The starting design is a 93-residue minibinder that lies against its target, an Enterococcaceae toxin of the type II toxin-antitoxin PemK/MazF family, using its first helix and fifth strand. Nothing here is measured in a lab: every structure and outcome is a computed prediction.

Target sequence: MNQNVRSNKEFSRGDIFMMNPNPTKGHEQGNYRPFIVLSEELQKFSPHMLQVAPITSQRKGYPLHVELQTLNHNVGGLVLTEHTRTIDVMAYSVSFKVIDEATTECILECKKIIDSF

Starting binder sequence: QTIDFDDVTLPVGKKGESELKRLVVTLDYTDKNGEEQTVTALKNVEIAEDATEDDFFDAGMTVVDRLMDILRAESGAEGKVVLNSFGFEVLNQ

Folding the sequences together gives this model.
């Protein structure tokens, strides 16, 4: 009856998935919000380590935020490049699922800003 | 805005005692008149004590998928519906 996708999926740069950035107690009450994968070079030796940045719909006019452009139009808003962080997907009990993919232009703009920090 | 989820089955655990939590889903969309809107949908969900993090995530995404389908159908061909966030909260008195 129930057929879940069973995927040993590696994330690629530009993948967008929902994540709870502040998990407490492991399995409730958090808010899932979209994140973009910005790096896959760490994955050569540690495929579960990702560089990710949050996406928000709040527009504050900050010049380092990047307008998100995606292939499937499931997610929109701004990439908060200043909040980029490295996560270990193995530290999460959730099987993250990709829900959209950023355009190459969007990815490159994010990396340009992050590299200038 | 009111959105009907009566026919949605949520995968929130199978065993043990259950309790109610409130699923909160927020989406942004453009309506038929071209106006940008934010929709927050609330659904009370019985969650069994054996529910896992995957059960919470799958329940959230099930409602997200349904809500996006509804709003896209109502917005027409040029409608733009994007996921903002979802989460579960304890029911407050």
């Amino acid at each position: 009856m129930n057929q879940n996708v069973r995927s040993n999926k590696e994330f690629s740069r530009g993948d967008i998935f929902m994540m709870n950035p502040n998990p407490t107690k492991g399995h409730e009450q958090g808010n899932y919000r979209p994140f973009i994968v910005l790096s896959e070079e760490l994955q050569k030796f540690s495929p579960h380590m990702l560089q990710v940045a949050p996406i928000t719909s709040q527009r504050k006019g900050y010049p380092l935020h990047v307008e998100l452009q995606t292939l499937n139009h499931n997610v929109g808003g701004l990439v908060l490049t200043e909040h980029t962080r490295t996560i270990d997907v193995m530290a999460y009990s959730v099987s993250f699922k990709v829900i959209d993919e950023a355009t190459t232009e969007c990815i490159l703009e994010c990396k340009k800003i992050i590299d200038s920090f | 805005q009111t959105i009907d989820f009566d026919d949605v089955t949520l995968p929130v655990g199978k065993k043990g005692e259950s309790e109610l939590k409130r699923l909160v889903v927020t989406l942004d969309y453009t309506d038929k008149n071209g106006e940008e809107q934010t929709v927050t949908a609330l659904k009370n969900v019985e969650i069994a004590e054996d529910a896992t993090e995957d059960d919470f995530f799958d329940a959230g995404m099930t409602v997200v998928d349904r809500l996006m389908d509804i709003l896209r159908a109502e917005s027409g061909a040029e409608g733009k519906v994007v996921l903002n966030s979802f989460g579960f909260e304890v029911l407050n008195q």

Along the binder's strand, Leu83 and Phe86 form backbone hydrogen bonds with target Asn74 and Tyr32, respectively, and both rest against target Met18. From the helix, Phe57 covers target Met18, Tyr32, Val94 and Lys97, Asp58 pairs with that lysine, and Met68 and Arg72 reach target Asn74. Every mutation below is in the binder, and each round builds on the best design so far.

How does glutamate in place of Ala51 compare with the starting design?

Result: It falls short in predicted affinity. This loop alanine only grazes target His27, and glutamate finds no lasting partner. Nearby, binder Asp54 loses its hydrogen bond to target Ser95 and Asp58 its salt bridge, suggesting that the added charge unsettles the helix's fit.

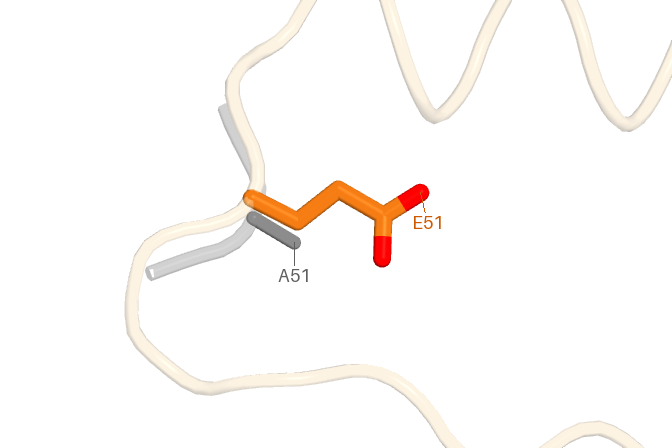
Glutamate in place of Ala51, with no target residue near enough to draw; close-ups show old side chains gray, new ones orange and target residues blue. Dashes in these pictures mark polar contacts in a single prediction; only those that persist from model to model count as bonds in the text.

What happens with isoleucine in place of Ala51, tyrosine in place of Arg72, isoleucine in place of Val81 and lysine in place of Phe86?

Result: Predicted binding is greatly impaired, and no reliable pose emerges. Putting a charge where Phe86 meets target Met18 and Tyr32 is a plausible cause, but the mutations cannot be separated.

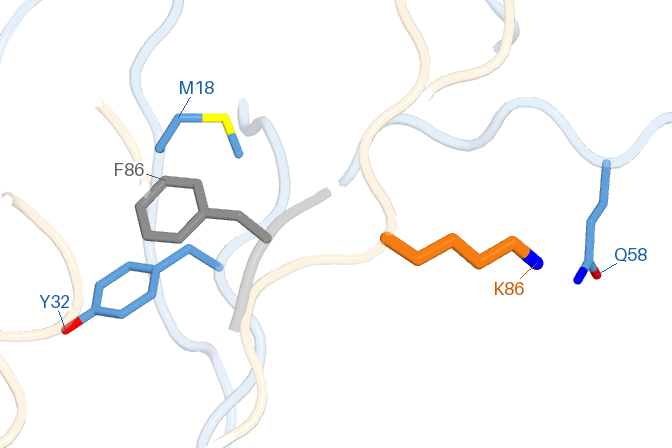
Lysine in place of Phe86, overlaid on the earlier pose, with target Met18, Tyr32 and Gln58.

Could methionine in place of Phe57, glutamate in place of Asp58 and serine in place of Gly87 weaken the interaction?

Result: Unlikely; they are predicted to strengthen it, and all three carry forward. Flexible Met57 keeps target Met18 and Tyr32 and lies against Ser95. Ser87 gives the strand a side chain to set against target Asn31, and binder Phe88 settles on target Tyr32. This packing may outweigh the salt bridge that Glu58 gives up.

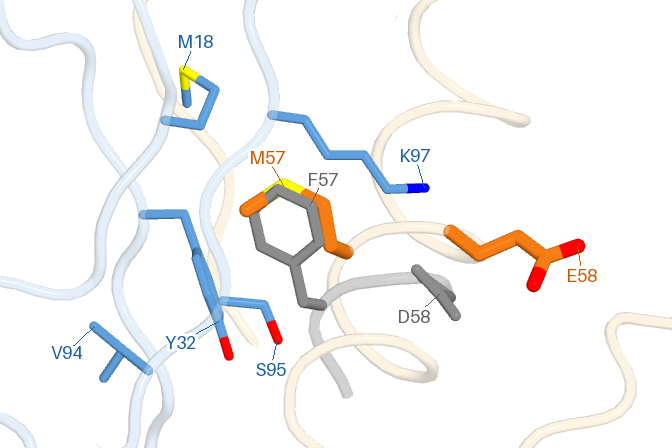
Methionine in place of Phe57 and glutamate in place of Asp58, with target Met18, Tyr32, Val94, Ser95 and Lys97.

Is binding tighter or looser with arginine in place of Lys21, tyrosine in place of Phe56, serine in place of Asp65 and isoleucine in place of Arg72?

Result: Looser, by prediction. Tyr56 packs more closely on target Tyr32, while positions 21 and 65 contribute little either way. Isoleucine cannot make Arg72's hydrogen bonds to target His73 and Asn74, and binder Met68 also leaves Asn74, which may explain the decline.

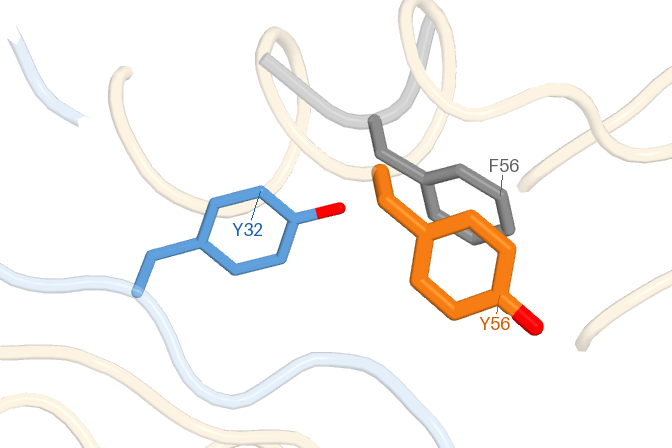
Tyrosine in place of Phe56, with target Tyr32.

Where does a variant with valine in place of Met61, leucine in place of Arg72 and histidine in place of Val90 rank?

Result: Below the best design so far in predicted binding. Val61 touches target Lys97, binder Asp65 gains a salt bridge to it, and His90 only brushes target Glu28. These gains apparently cannot offset losing Arg72's hydrogen bonds.

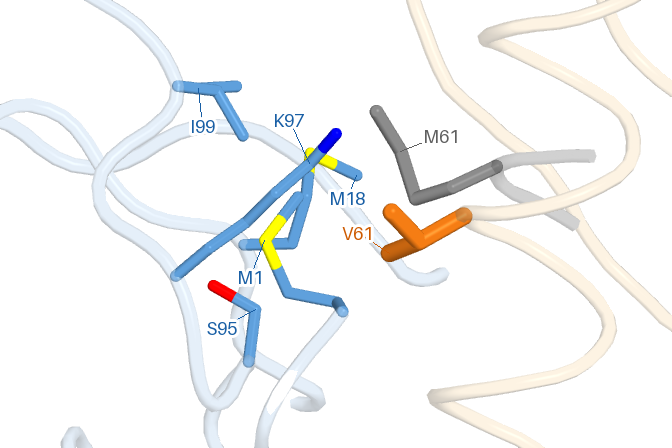
Valine in place of Met61, with target Met18, Ser95, Lys97 and Ile99.

Is alanine in place of Met68 likely to harm binding?

Result: Yes, it is predicted to be harmful. Alanine is too short to reach target Asn74, and binder Arg72, one helical turn away, loses both hydrogen bonds. A larger side chain at 68 may help hold this region in position.

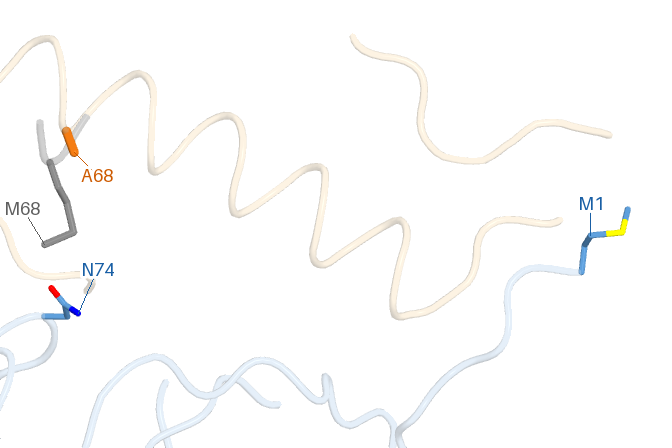
Alanine in place of Met68, with target Met1 and Asn74.

How does a variant with leucine in place of Gly79, tyrosine in place of Ser87 and asparagine in place of Glu89 compare with the best design so far?

Result: It falls far short in predicted affinity. Bulky Tyr87 merely skims target Asn31, where serine fits closely, and binder Arg72 loses its bond to target Asn74. Leu79 and Asn89 find no partners, and replacing a glycine may strain the loop.

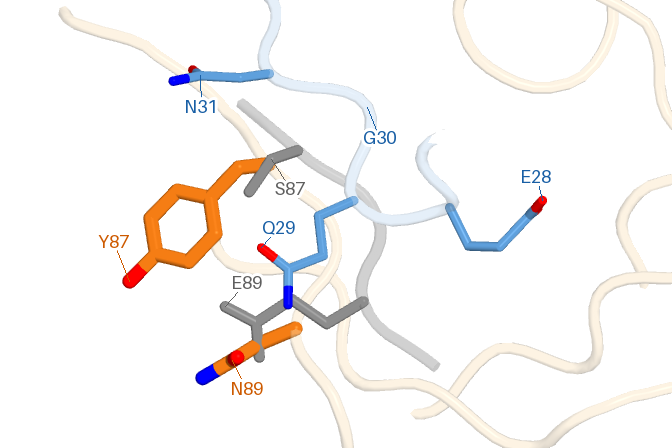
Tyrosine in place of Ser87 and asparagine in place of Glu89, with target Glu28, Gln29, Gly30 and Asn31.

What do asparagine in place of Asp69, asparagine in place of Ser85 and arginine in place of Phe88 do to binding?

Result: They are predicted to impair it severely. Neither asparagine makes a firm contact. Arg88 turns to target Glu28, abandoning phenylalanine's packing on Tyr32 and backbone bond with Gly30. Binder Leu83 also loses its backbone bond, so the strand seems loosened at both ends.

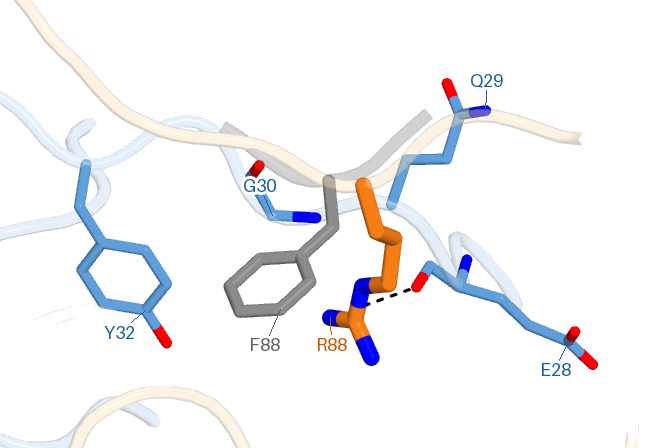
Arginine in place of Phe88, with target Glu28, Gln29, Gly30 and Tyr32.

Could threonine in place of Asp54, serine in place of Arg72 and methionine in place of Phe86 weaken the interaction?

Result: Yes, the predicted weakening is large. Met86 holds on to target Tyr32 but loses Met18, perhaps for want of a broad ring. Ser72 loses arginine's hydrogen bonds, binder Asn84 lets go of target Ser57, and Thr54 adds little.

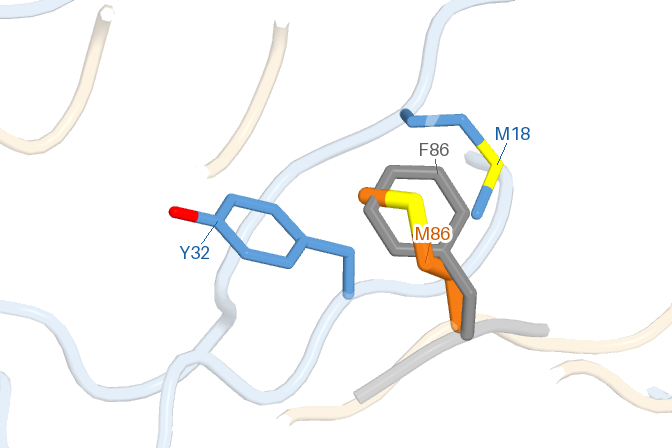
Methionine in place of Phe86, with target Met18 and Tyr32.

Should we expect tighter or looser binding from alanine in place of Asp54, leucine in place of Met68 and alanine in place of Arg72?

Result: Much looser, as modelled. Position 54 has no steady contact before or after. Positions 68 and 72 both release target Asn74, as do binder Val82 and Leu83. The collective loss around this asparagine is the likeliest cause.

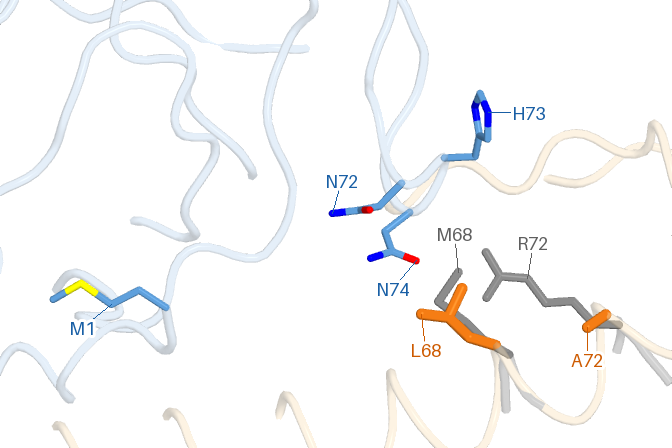
Alanine in place of Arg72 and leucine in place of Met68, with target Asn72, His73 and Asn74.

How should we rank asparagine in place of Asp69, lysine in place of Leu83 and leucine in place of Phe88, taken together?

Result: Far below the best design so far in predicted binding, with no trustworthy pose. Lysine brings a charge to Leu83's nonpolar contact with target Met18, and leucine removes the ring beside target Tyr32. Either could be costly, though neither is tested alone.

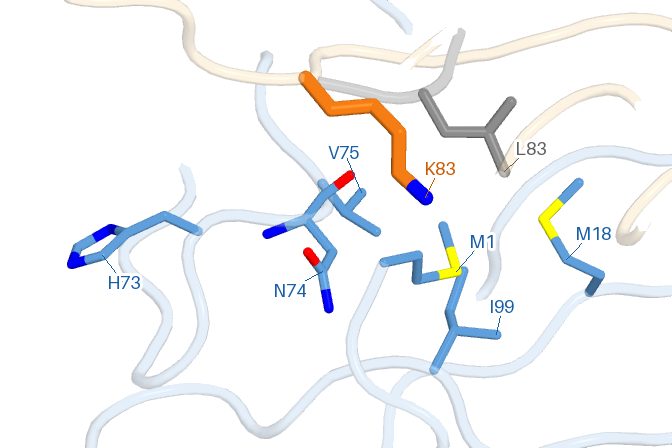
Lysine in place of Leu83, overlaid on the earlier pose, with target Met18, His73, Asn74, Val75 and Ile99.

Is leucine in place of Val82 likely to be harmful?

Result: No, it is predicted to be beneficial, and it carries forward. The longer side chain keeps target Asn74 and Val75 and trades Gly76 for His73, while binder Ser85 now meets target Arg33. The extra reach probably fits this target loop better.

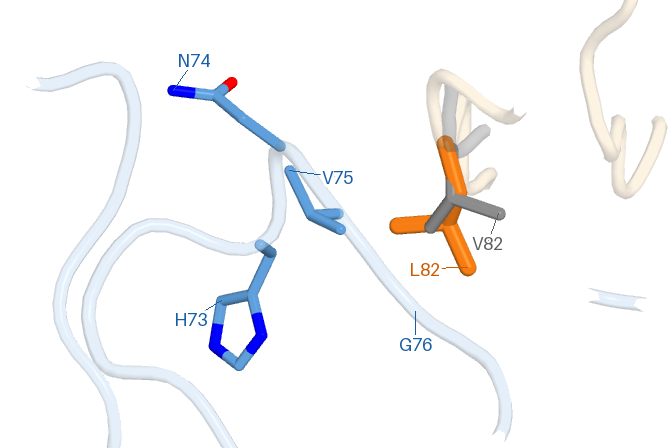
Leucine in place of Val82, with target His73, Asn74, Val75 and Gly76.

How does a variant with arginine in place of Glu53, proline in place of Arg72 and valine in place of Phe88 compare?

Result: Its predicted affinity falls far short, and its placement is uncertain. Arginine reverses the charge of a residue that hydrogen-bonds to target His27 and Tyr32, proline tends to break helices, and valine removes a ring from target Tyr32. Any could contribute.

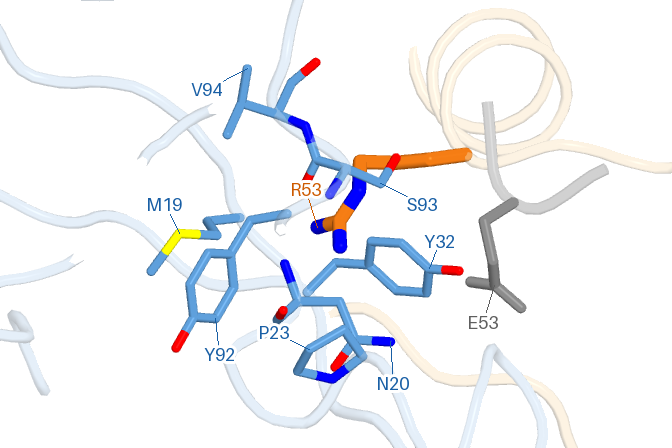
Arginine in place of Glu53, overlaid on the earlier pose, with target Pro23, Tyr32, Ser93 and Val94.

What is the effect of isoleucine in place of Phe56, phenylalanine in place of Met57, isoleucine in place of Arg72 and serine in place of Leu82?

Result: Predicted binding is greatly impaired. Positions 56 and 57 both leave target Tyr32, as does binder Phe88. Ile72 makes no hydrogen bonds, and small Ser82 keeps only target Val75. New salt bridges to target Arg59 and Lys97 seem unable to make up for this.

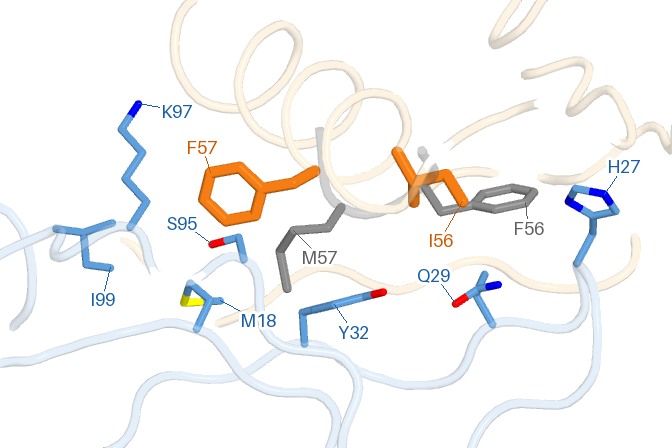
Phenylalanine in place of Met57 and isoleucine in place of Phe56, with target Met18, His27, Gln29, Tyr32, Ser95 and Lys97.

Could alanine in place of Asp28, leucine in place of Asp54, alanine in place of Met57 and leucine in place of Ser85 weaken the interaction?

Result: Yes, weakening is predicted. Ala57 no longer reaches target Met18 or Val94, and Leu54 cannot make aspartate's current hydrogen bond to target Ser93. These losses probably matter most, since Leu85 keeps target Arg33 and position 28 is peripheral.

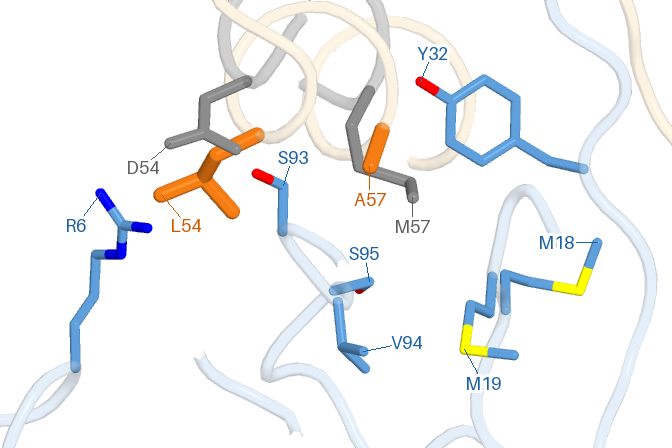
Alanine in place of Met57 and leucine in place of Asp54, with target Met18, Tyr32, Ser93, Val94 and Ser95.

Is binding tighter or looser with serine in place of Phe56, alanine in place of Leu82, glutamine in place of Asn84 and histidine in place of Phe86?

Result: Much looser, by prediction. Ser56 loses target His27 and Tyr32, and Ala82 loses target His73 and Asn74. Gln84 and His86 preserve the old contacts, which points toward the two shortened side chains, although polar histidine may also suit target Met18 less well.

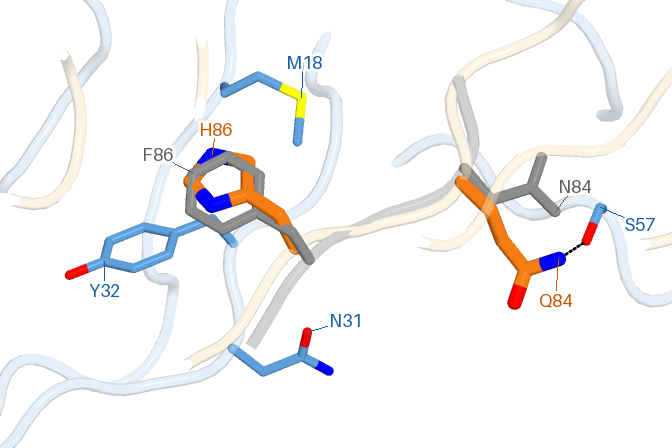
Histidine in place of Phe86 and glutamine in place of Asn84, with target Met18, Asn31, Tyr32 and Ser57.

Where does a variant with leucine in place of Met68, alanine in place of Ser75, lysine in place of Glu89 and aspartate in place of Asn92 rank?

Result: Above the best design so far in predicted binding, and all four carry forward. Lys89 only grazes target Glu28 and Gln29, but replacing a negative charge near Glu28 may let the strand draw closer: binder Val90 gains a backbone bond with Glu28, and Phe88 meets Gln29. The other three make no steady contact, and no single mutation can be credited. Leu68 gives up target Asn74, so that contact appears dispensable here, as do the lost contacts of binder Glu53 with target Tyr32, Met57 with Met18, and Arg72 with His73.

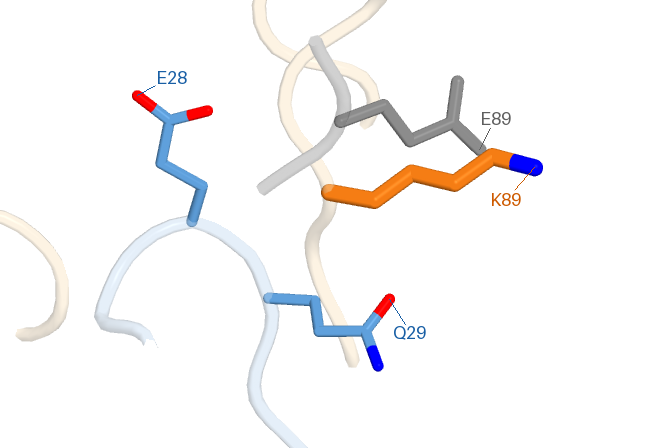
Lysine in place of Glu89, with the previous binder overlaid on the new pose, beside target Glu28 and Gln29.

This is the best design overall, with a confidently modelled interface and far better predicted binding than the start.

Final binder sequence: QTIDFDDVTLPVGKKGESELKRLVVTLDYTDKNGEEQTVTALKNVEIAEDATEDDFMEAGMTVVDRLLDILRAEAGAEGKVLLNSFSFKVLDQ

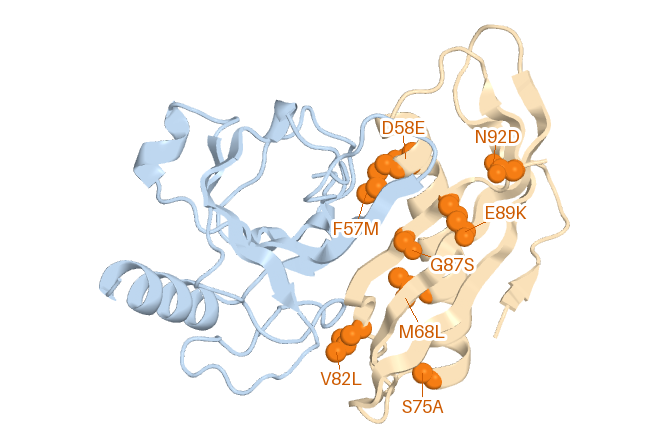
The final complex, target pale blue and binder pale orange, with side chains that differ from the start as orange spheres.

What, then, does this target want? The predictions favor a binder strand whose residues 83, 86, 88 and 90 make backbone bonds to target Asn74, Tyr32, Gly30 and Glu28, respectively. They favor nonpolar cover for target Met18 and Tyr32 from Leu83, Phe86 and Phe88, leucine at 82 against the target's Asn74 loop, small serine at 87, and possibly a positive charge at 89. On the helix, they favor phenylalanine at 56 beside target His27 and methionine at 57 across target Tyr32, Val94 and Ser95.

They disfavor charges at 83, 86 or 88, glutamate at 51, and very small side chains at 56, 57, 68 or 82, though among these only the mutations at 51 and 68 are tested alone. Arg72 is prudent to keep: every variant replacing it fares worse, although it is never changed alone and is not among the final design's main contacts. Extra salt bridges do not appear to compensate for lost packing and hydrogen bonds.